# Side-chain replacements in a nanobody against a fimbrial usher protein

The target was a fimbrial outer membrane usher protein from the Klebsiella/Raoultella group, possibly a single domain of it.

Target sequence: MQNNVTIMARQANSQPLPFAASIFDPSGKEIGVVGQGSMMFISDASVQHATVKWSGGQCTVELGKAKSKERVCR

Starting nanobody, numbered sequentially along the chain: EVQLVESGGGLVQPGGSLRLSCAASGYTFGLFMQGWYRQAPGKGREFVAAILRRGSTLYADSVKGRFTISRDNSKNTVYLQMNSLRAEDTAVYYCAAGSREDGNKPYWGQGTQVTVSS

The predicted pose of the binder on its target:
Amino acid sequence: MQNNVTIMARQANSQPLPFAASIFDPSGKEIGVVGQGSMMFISDASVQHATVKWSGGQCTVELGKAKSKERVCR
Amino acid sequence: EVQLVESGGGLVQPGGSLRLSCAASGYTFGLFMQGWYRQAPGKGREFVAAILRRGSTLYADSVKGRFTISRDNSKNTVYLQMNSLRAEDTAVYYCAAGSREDGNKPYWGQGTQVTVSS
Repeated sequence: MQNNVTIMARQANSQPLPFAASIFDPSGKEIGVVGQGSMMFISDASVQHATVKWSGGQCTVELGKAKSKERVCR
Repeated sequence: EVQLVESGGGLVQPGGSLRLSCAASGYTFGLFMQGWYRQAPGKGREFVAAILRRGSTLYADSVKGRFTISRDNSKNTVYLQMNSLRAEDTAVYYCAAGSREDGNKPYWGQGTQVTVSS
């Protein structure tokens, strides 16, 4: 059974994450996608961080602690 | 230019099934068929299902176990098999795609109505 999670995150400059950007775990495995409203849809919540990649760049979101409703992708 | 066209919606009784299709046409280079969202009357658009570039799938909790997303890359088409439909599944269903060439610009279809009613 997948442990799906939904996480809202924005880039450090406050811009939303690009729609349909791919989300990767630390090993480079694709675990999710960015949807509407800067929402990250992720199939594996056990990882400590995830990398969001798109044609114009990438950034990393920390996943280890879920205190914040909105996180920053640096 | 890319156009996304949904089909397969309709009126169905509770417990019934429908299969939605979404086909992309036009300039599809770099296009990624992401998945499905839906919008019920008076509500915002919500995530339903996604299929990742490598084929893994994600579902909203409300549809998990009842809906199955699949993709045919040779046809630039994404499907949503909807089983065990409930009244709360009534919505306009939209397919969504992104393009790497346009900085992950979102593309949306115009939607197909699904109505689940006795």

All structures and effects on binding described here were computed, and none has been tested experimentally.

1. For L52F/T57V, predicted binding was far weaker than for the starting sequence. The nanobody's L52, in CDR2, had packed against target E30, I31, G32 and V33, whereas T57 had no steady contact. The candidate could not be placed reliably on the target. An aromatic ring may be too bulky at 52, although the replacements were not separated.

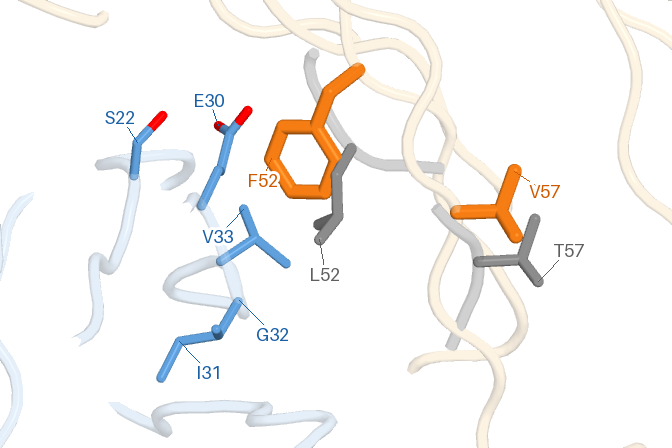
L52F/T57V near target E30 to V33, with old side chains in gray, new ones in orange and target residues in blue. The close-ups each come from a single predicted structure, whose polar contacts are dashed; only those that persist from model to model count as bonds in the text.

2. As a result of L52R/R54H/T57S, predicted affinity fell sharply, and no dependable pose emerged. The candidate put a charge in place of the hydrophobic L52 and removed the arginine at 54, which had hydrogen-bonded to the backbone of target G28 and packed against E30. Either change could have been costly.

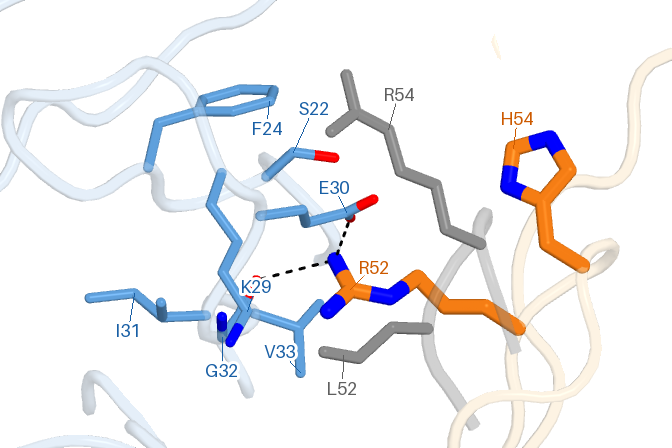
L52R/R54H beside target K29, E30, I31, G32 and V33.

3. G103S/N104F/P106T, in CDR3, likely gave a better binder and became the parent sequence. N104 had lain against target P18 and hydrogen-bonded to the backbone of F19; in a shifted pose, F104 packed against target F24, K53 and W54, an aromatic and aliphatic surface suited to a phenyl ring. S103 and T106 made only glancing contact. The nanobody's F32 gained target S22, F24 and E30, while its Q34 and position 106 lost their packing on F19. The gain belonged to the replacements jointly.

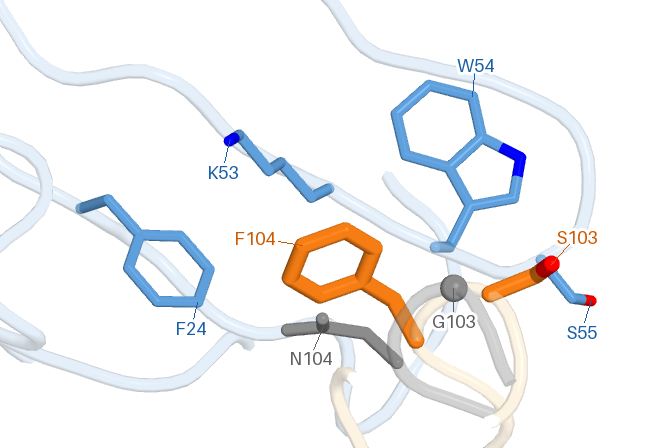
N104F/G103S near target F24, K53, W54 and S55, with the earlier binder superposed on the new pose.

4. Relative to the parent sequence, M33L/L52S/Y59L seemed to strongly disfavor complex formation in the model, leaving no reliable pose. M33, in CDR1, had packed against target A20, S22 and V33, while Y59 only grazed N4. Serine at 52 was probably too small and polar to replace leucine against target E30 and I31, but its effect was not isolated.

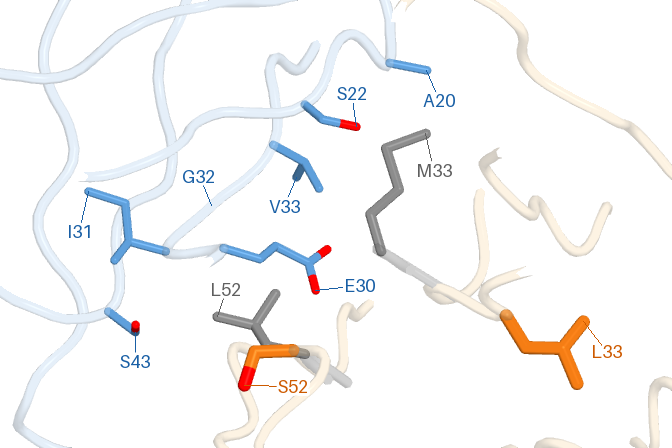
M33L/L52S superposed on the earlier pose, near target A20, S22 and E30 to V33.

5. For L52H/R54W/S103T, predicted binding was greatly weakened. R54 had packed against target K29 despite their like charges, and S103 had only brushed W54 and S55. Removing that repulsion might have helped, but this candidate, which also lost L52, had no trustworthy pose in which to judge it.

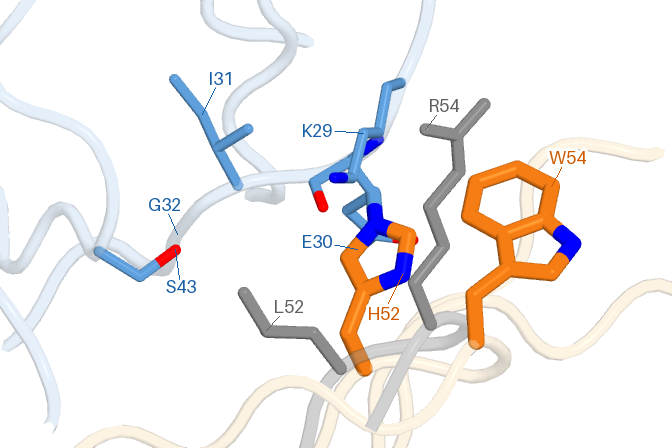
L52H/R54W beside target K29, E30, I31 and G32.

6. With S56D alone, predicted affinity increased, and the replacement was carried forward. Serine at this CDR2 position had scarcely reached target S43. Aspartate packed against Q2 and S43 and hydrogen-bonded to S43, while the backbone of the nanobody's T57 gained a hydrogen bond to target Q2. The carboxylate, a good acceptor, probably anchored the loop to this polar patch.

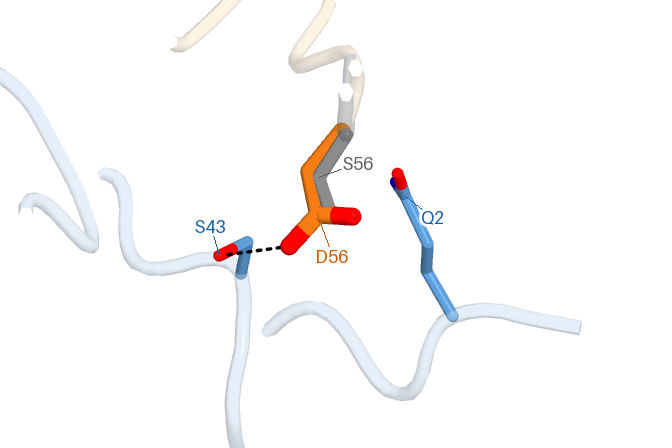
S56D with target Q2 and S43.

7. M33G/R100V likely made a better binder and became the new parent sequence. Glycine gave up the methionine's packing on target A20, A21, S22 and V33 but kept the backbone hydrogen bond to E30, and the nanobody's A50 now packed against V33. Removing the side chain may have let the surfaces settle together. Position 100, in CDR3, had no steady contact before or after, though an indirect contribution could not be excluded.

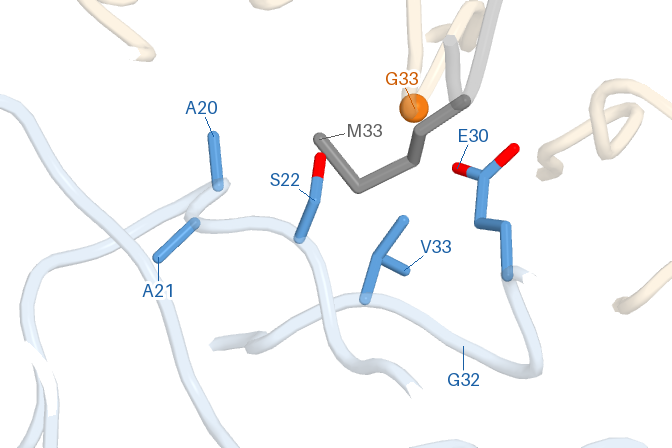
M33G near target A20, A21, S22, E30 and V33.

8. Relative to the parent sequence, G33L/R54Y was predicted to disfavor complex formation. Leucine lost the backbone hydrogen bond that G33 had made to target E30 and found no steady contact of its own. Tyrosine packed against target K29 as arginine had, and the nanobody's F32 gained S22. The lost bond pointed to position 33 as the likelier cause.

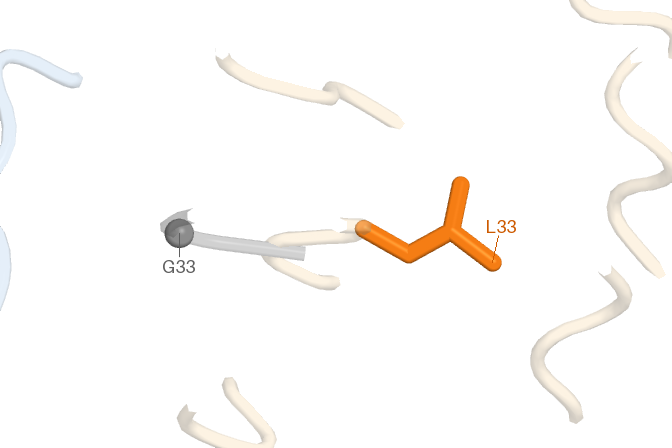
G33L, with the earlier binder superposed on the new pose and no target residue near enough to draw.

9. For G33N/T57L/L58R, predicted binding was much weaker, and the pose changed. L58, in CDR2, had packed against target N4, G32, F41, I42 and S43, and the T57 backbone had bonded to Q2 and N4. Now L57 had no steady contact, N33 lay at target F19 and Q36, and R58 bonded to A20 and S22 and formed a salt bridge with E30. These polar contacts apparently did not repay the loss of the leucine's partly hydrophobic seat.

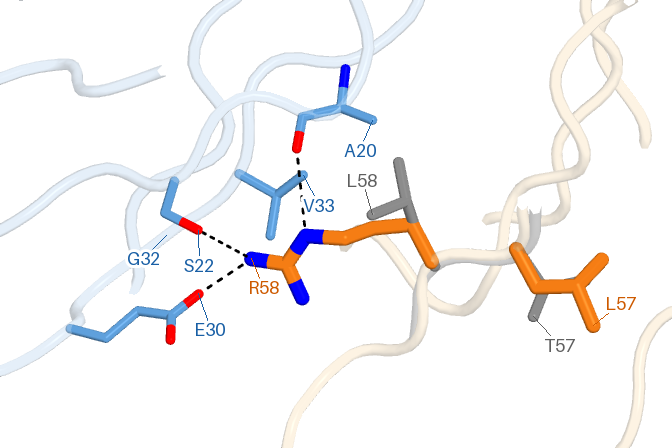
L58R/T57L near target A20, S22, E30 and V33, with the earlier binder superposed on the new pose.

10. As a result of L52Q/L58E, predicted affinity dropped steeply, and the candidate found no convincing pose. Both leucines had packed closely on the target, L52 along E30 to G32 and L58 around F41 and I42. Burying an amide and a carboxylate there would be expected to cost hydration while offering less hydrophobic contact.

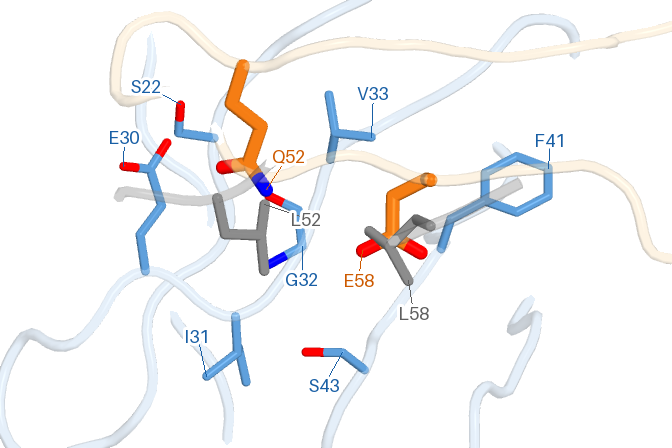
L58E/L52Q near target E30 to V33, F41 and S43.

11. G33K/T57L/K105R likely produced a far poorer binder. Lysine hydrogen-bonded to target A20 and S22 and packed against E30 and V33, but the backbone bonds from nanobody positions 33 and 57 disappeared. Although the nanobody's R53 gained packing on target E30, its F32 lost F24 and E30, and its A50 lost V33. Position 105 still only skimmed target S55. The long lysine may have propped the surfaces apart.

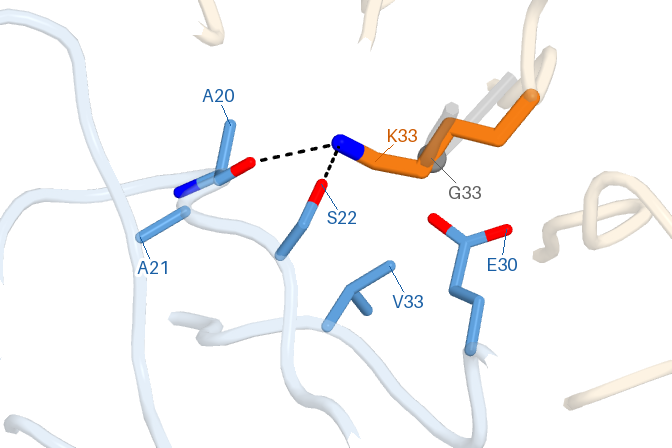
G33K with target A20, A21, S22, E30 and V33.

12. Relative to the parent sequence, F32L/L52F appeared in the model to strongly disfavor complex formation, and no credible pose remained. F32, in CDR1, had packed against target F24 and E30. As in candidate 1, a phenyl ring at 52 may have fitted poorly against the target's E30 to G32 stretch.

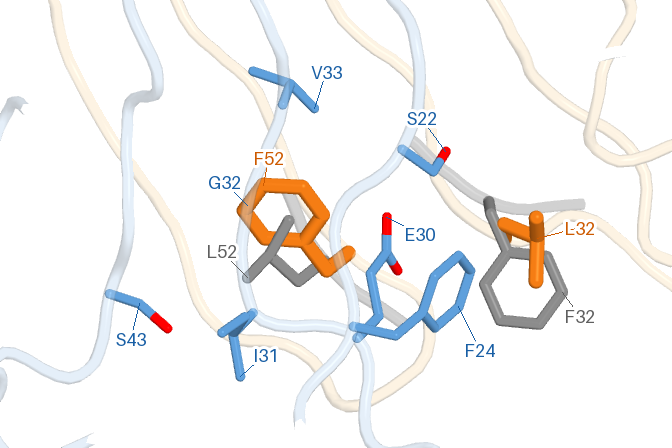
L52F/F32L superposed on the earlier pose, near target F24 and E30 to V33.

13. For F32Q, predicted binding was essentially unchanged, and the parent sequence was retained. Glutamine kept the packing against target F24 but lost that against E30. An aromatic ring therefore seemed dispensable here, which cast more suspicion on L52F in the previous candidate.

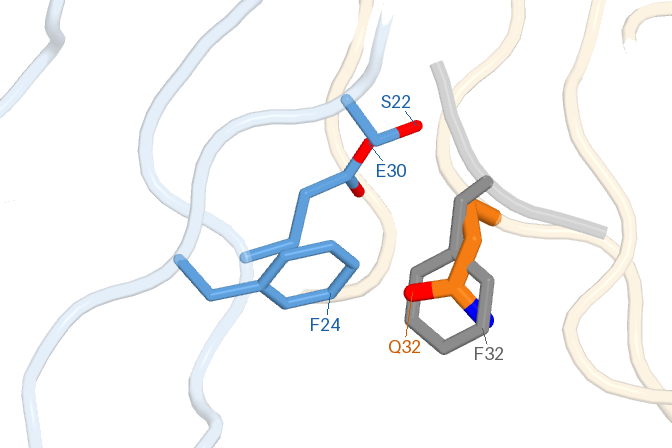
F32Q beside target S22, F24 and E30.

14. With F32W/G33Q/F104H, predicted affinity decreased. W32 and H104 kept the target partners of the phenylalanines they replaced. Q33 retained the backbone bond to target E30, added one to the A20 backbone and packed against E30 and V33. The contacts thus did not explain the decline, though the more polar histidine may have suited target F24 and W54 less well.

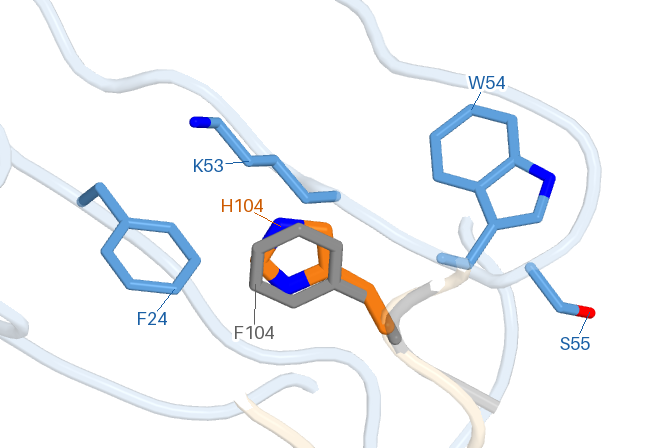
F104H with target F24, K53, W54 and S55.

15. F32S/G33P/L52Y likely gave a much poorer binder, in a different pose. Y52 left the leucine's site for target P16, L17, F19 and G37, and S32 merely grazed Q36. Proline, which has no backbone NH to donate, lost the bond that G33 had made to target E30. Either the proline or the bulky tyrosine could have dislodged the nanobody.

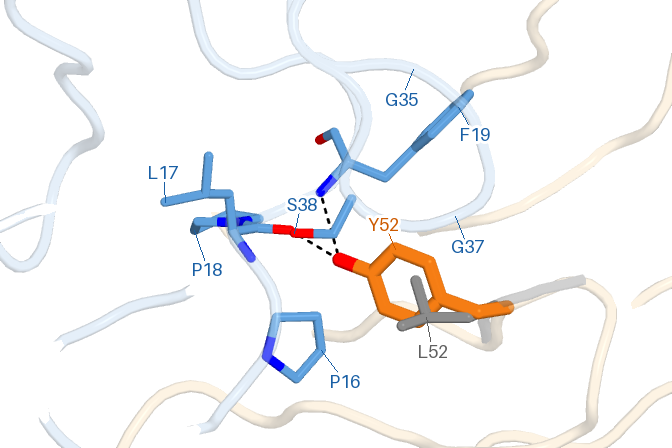
L52Y near target P16, L17, F19 and G37, with the earlier binder superposed on the new pose.

16. Relative to the parent sequence, F32S was predicted to leave complex formation about the same, and it was not adopted. Serine traded packing on target F24 and E30 for a hydrogen bond to S22, while the nanobody's R53 gained packing on E30. F32S alone therefore could not account for the previous candidate's result.

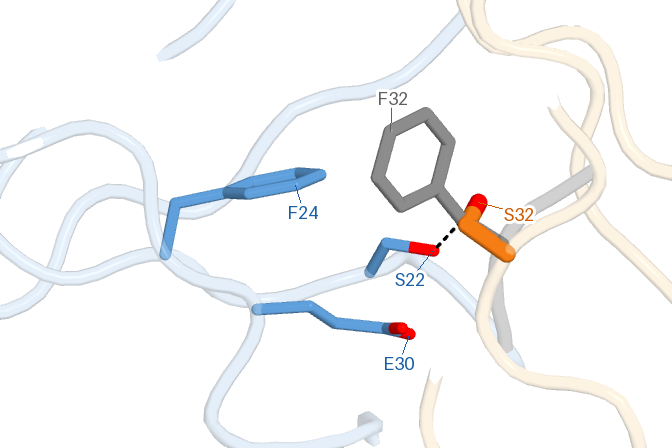
F32S beside target S22, F24 and E30.

17. For L52H/L58K/K105R, predicted binding was far weaker, with no dependable pose. K105 had only a marginal contact with target S55, so the likelier cause was the exchange of both CDR2 leucines for polar side chains, against target I31 and F41 among others.

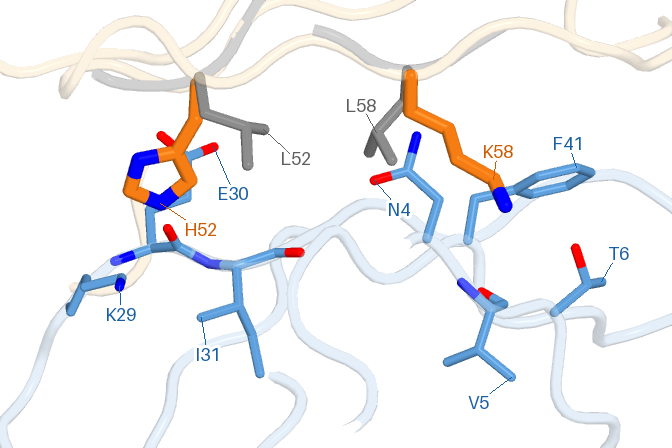
L58K/L52H superposed on the earlier pose, near target N4, E30, I31 and F41.

The best design was candidate 7, carrying M33G/S56D/R100V/G103S/N104F/P106T. It had a confidently modeled interface and was predicted to bind far better than the starting nanobody.

Final sequence: EVQLVESGGGLVQPGGSLRLSCAASGYTFGLFGQGWYRQAPGKGREFVAAILRRGDTLYADSVKGRFTISRDNSKNTVYLQMNSLRAEDTAVYYCAAGSVEDSFKTYWGQGTQVTVSS

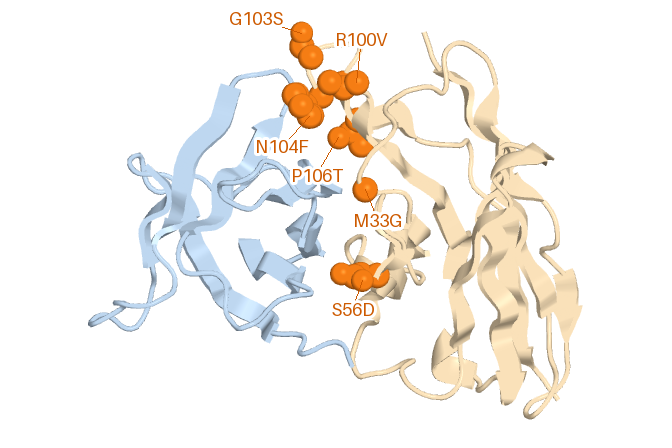
The final complex, with the target in pale blue, the nanobody in pale orange and side chains that differ from the start as orange spheres.

For this target, the predictions favored a CDR2 with leucine at 52 against target E30 to G32, leucine at 58 against F41 and I42, and aspartate at 56 bonding to S43. Only the aspartate's benefit was isolated, but every candidate that replaced either leucine fared far worse, whether the substitute was aromatic, polar or charged. They also favored phenylalanine at 104 against target F24, K53 and W54, glycine at 33 with its backbone bond to E30, and threonine at 57, whose backbone bonded to Q2 and N4. The unvaried framework supplied further packing, with Y37 and W108 on target F19 and A20, and F47 on V33 and F41. Position 32 was permissive, accepting glutamine or serine. The predictions argued against losing the leucines, refilling position 33, or trading close packing and backbone bonds for extra polar contacts.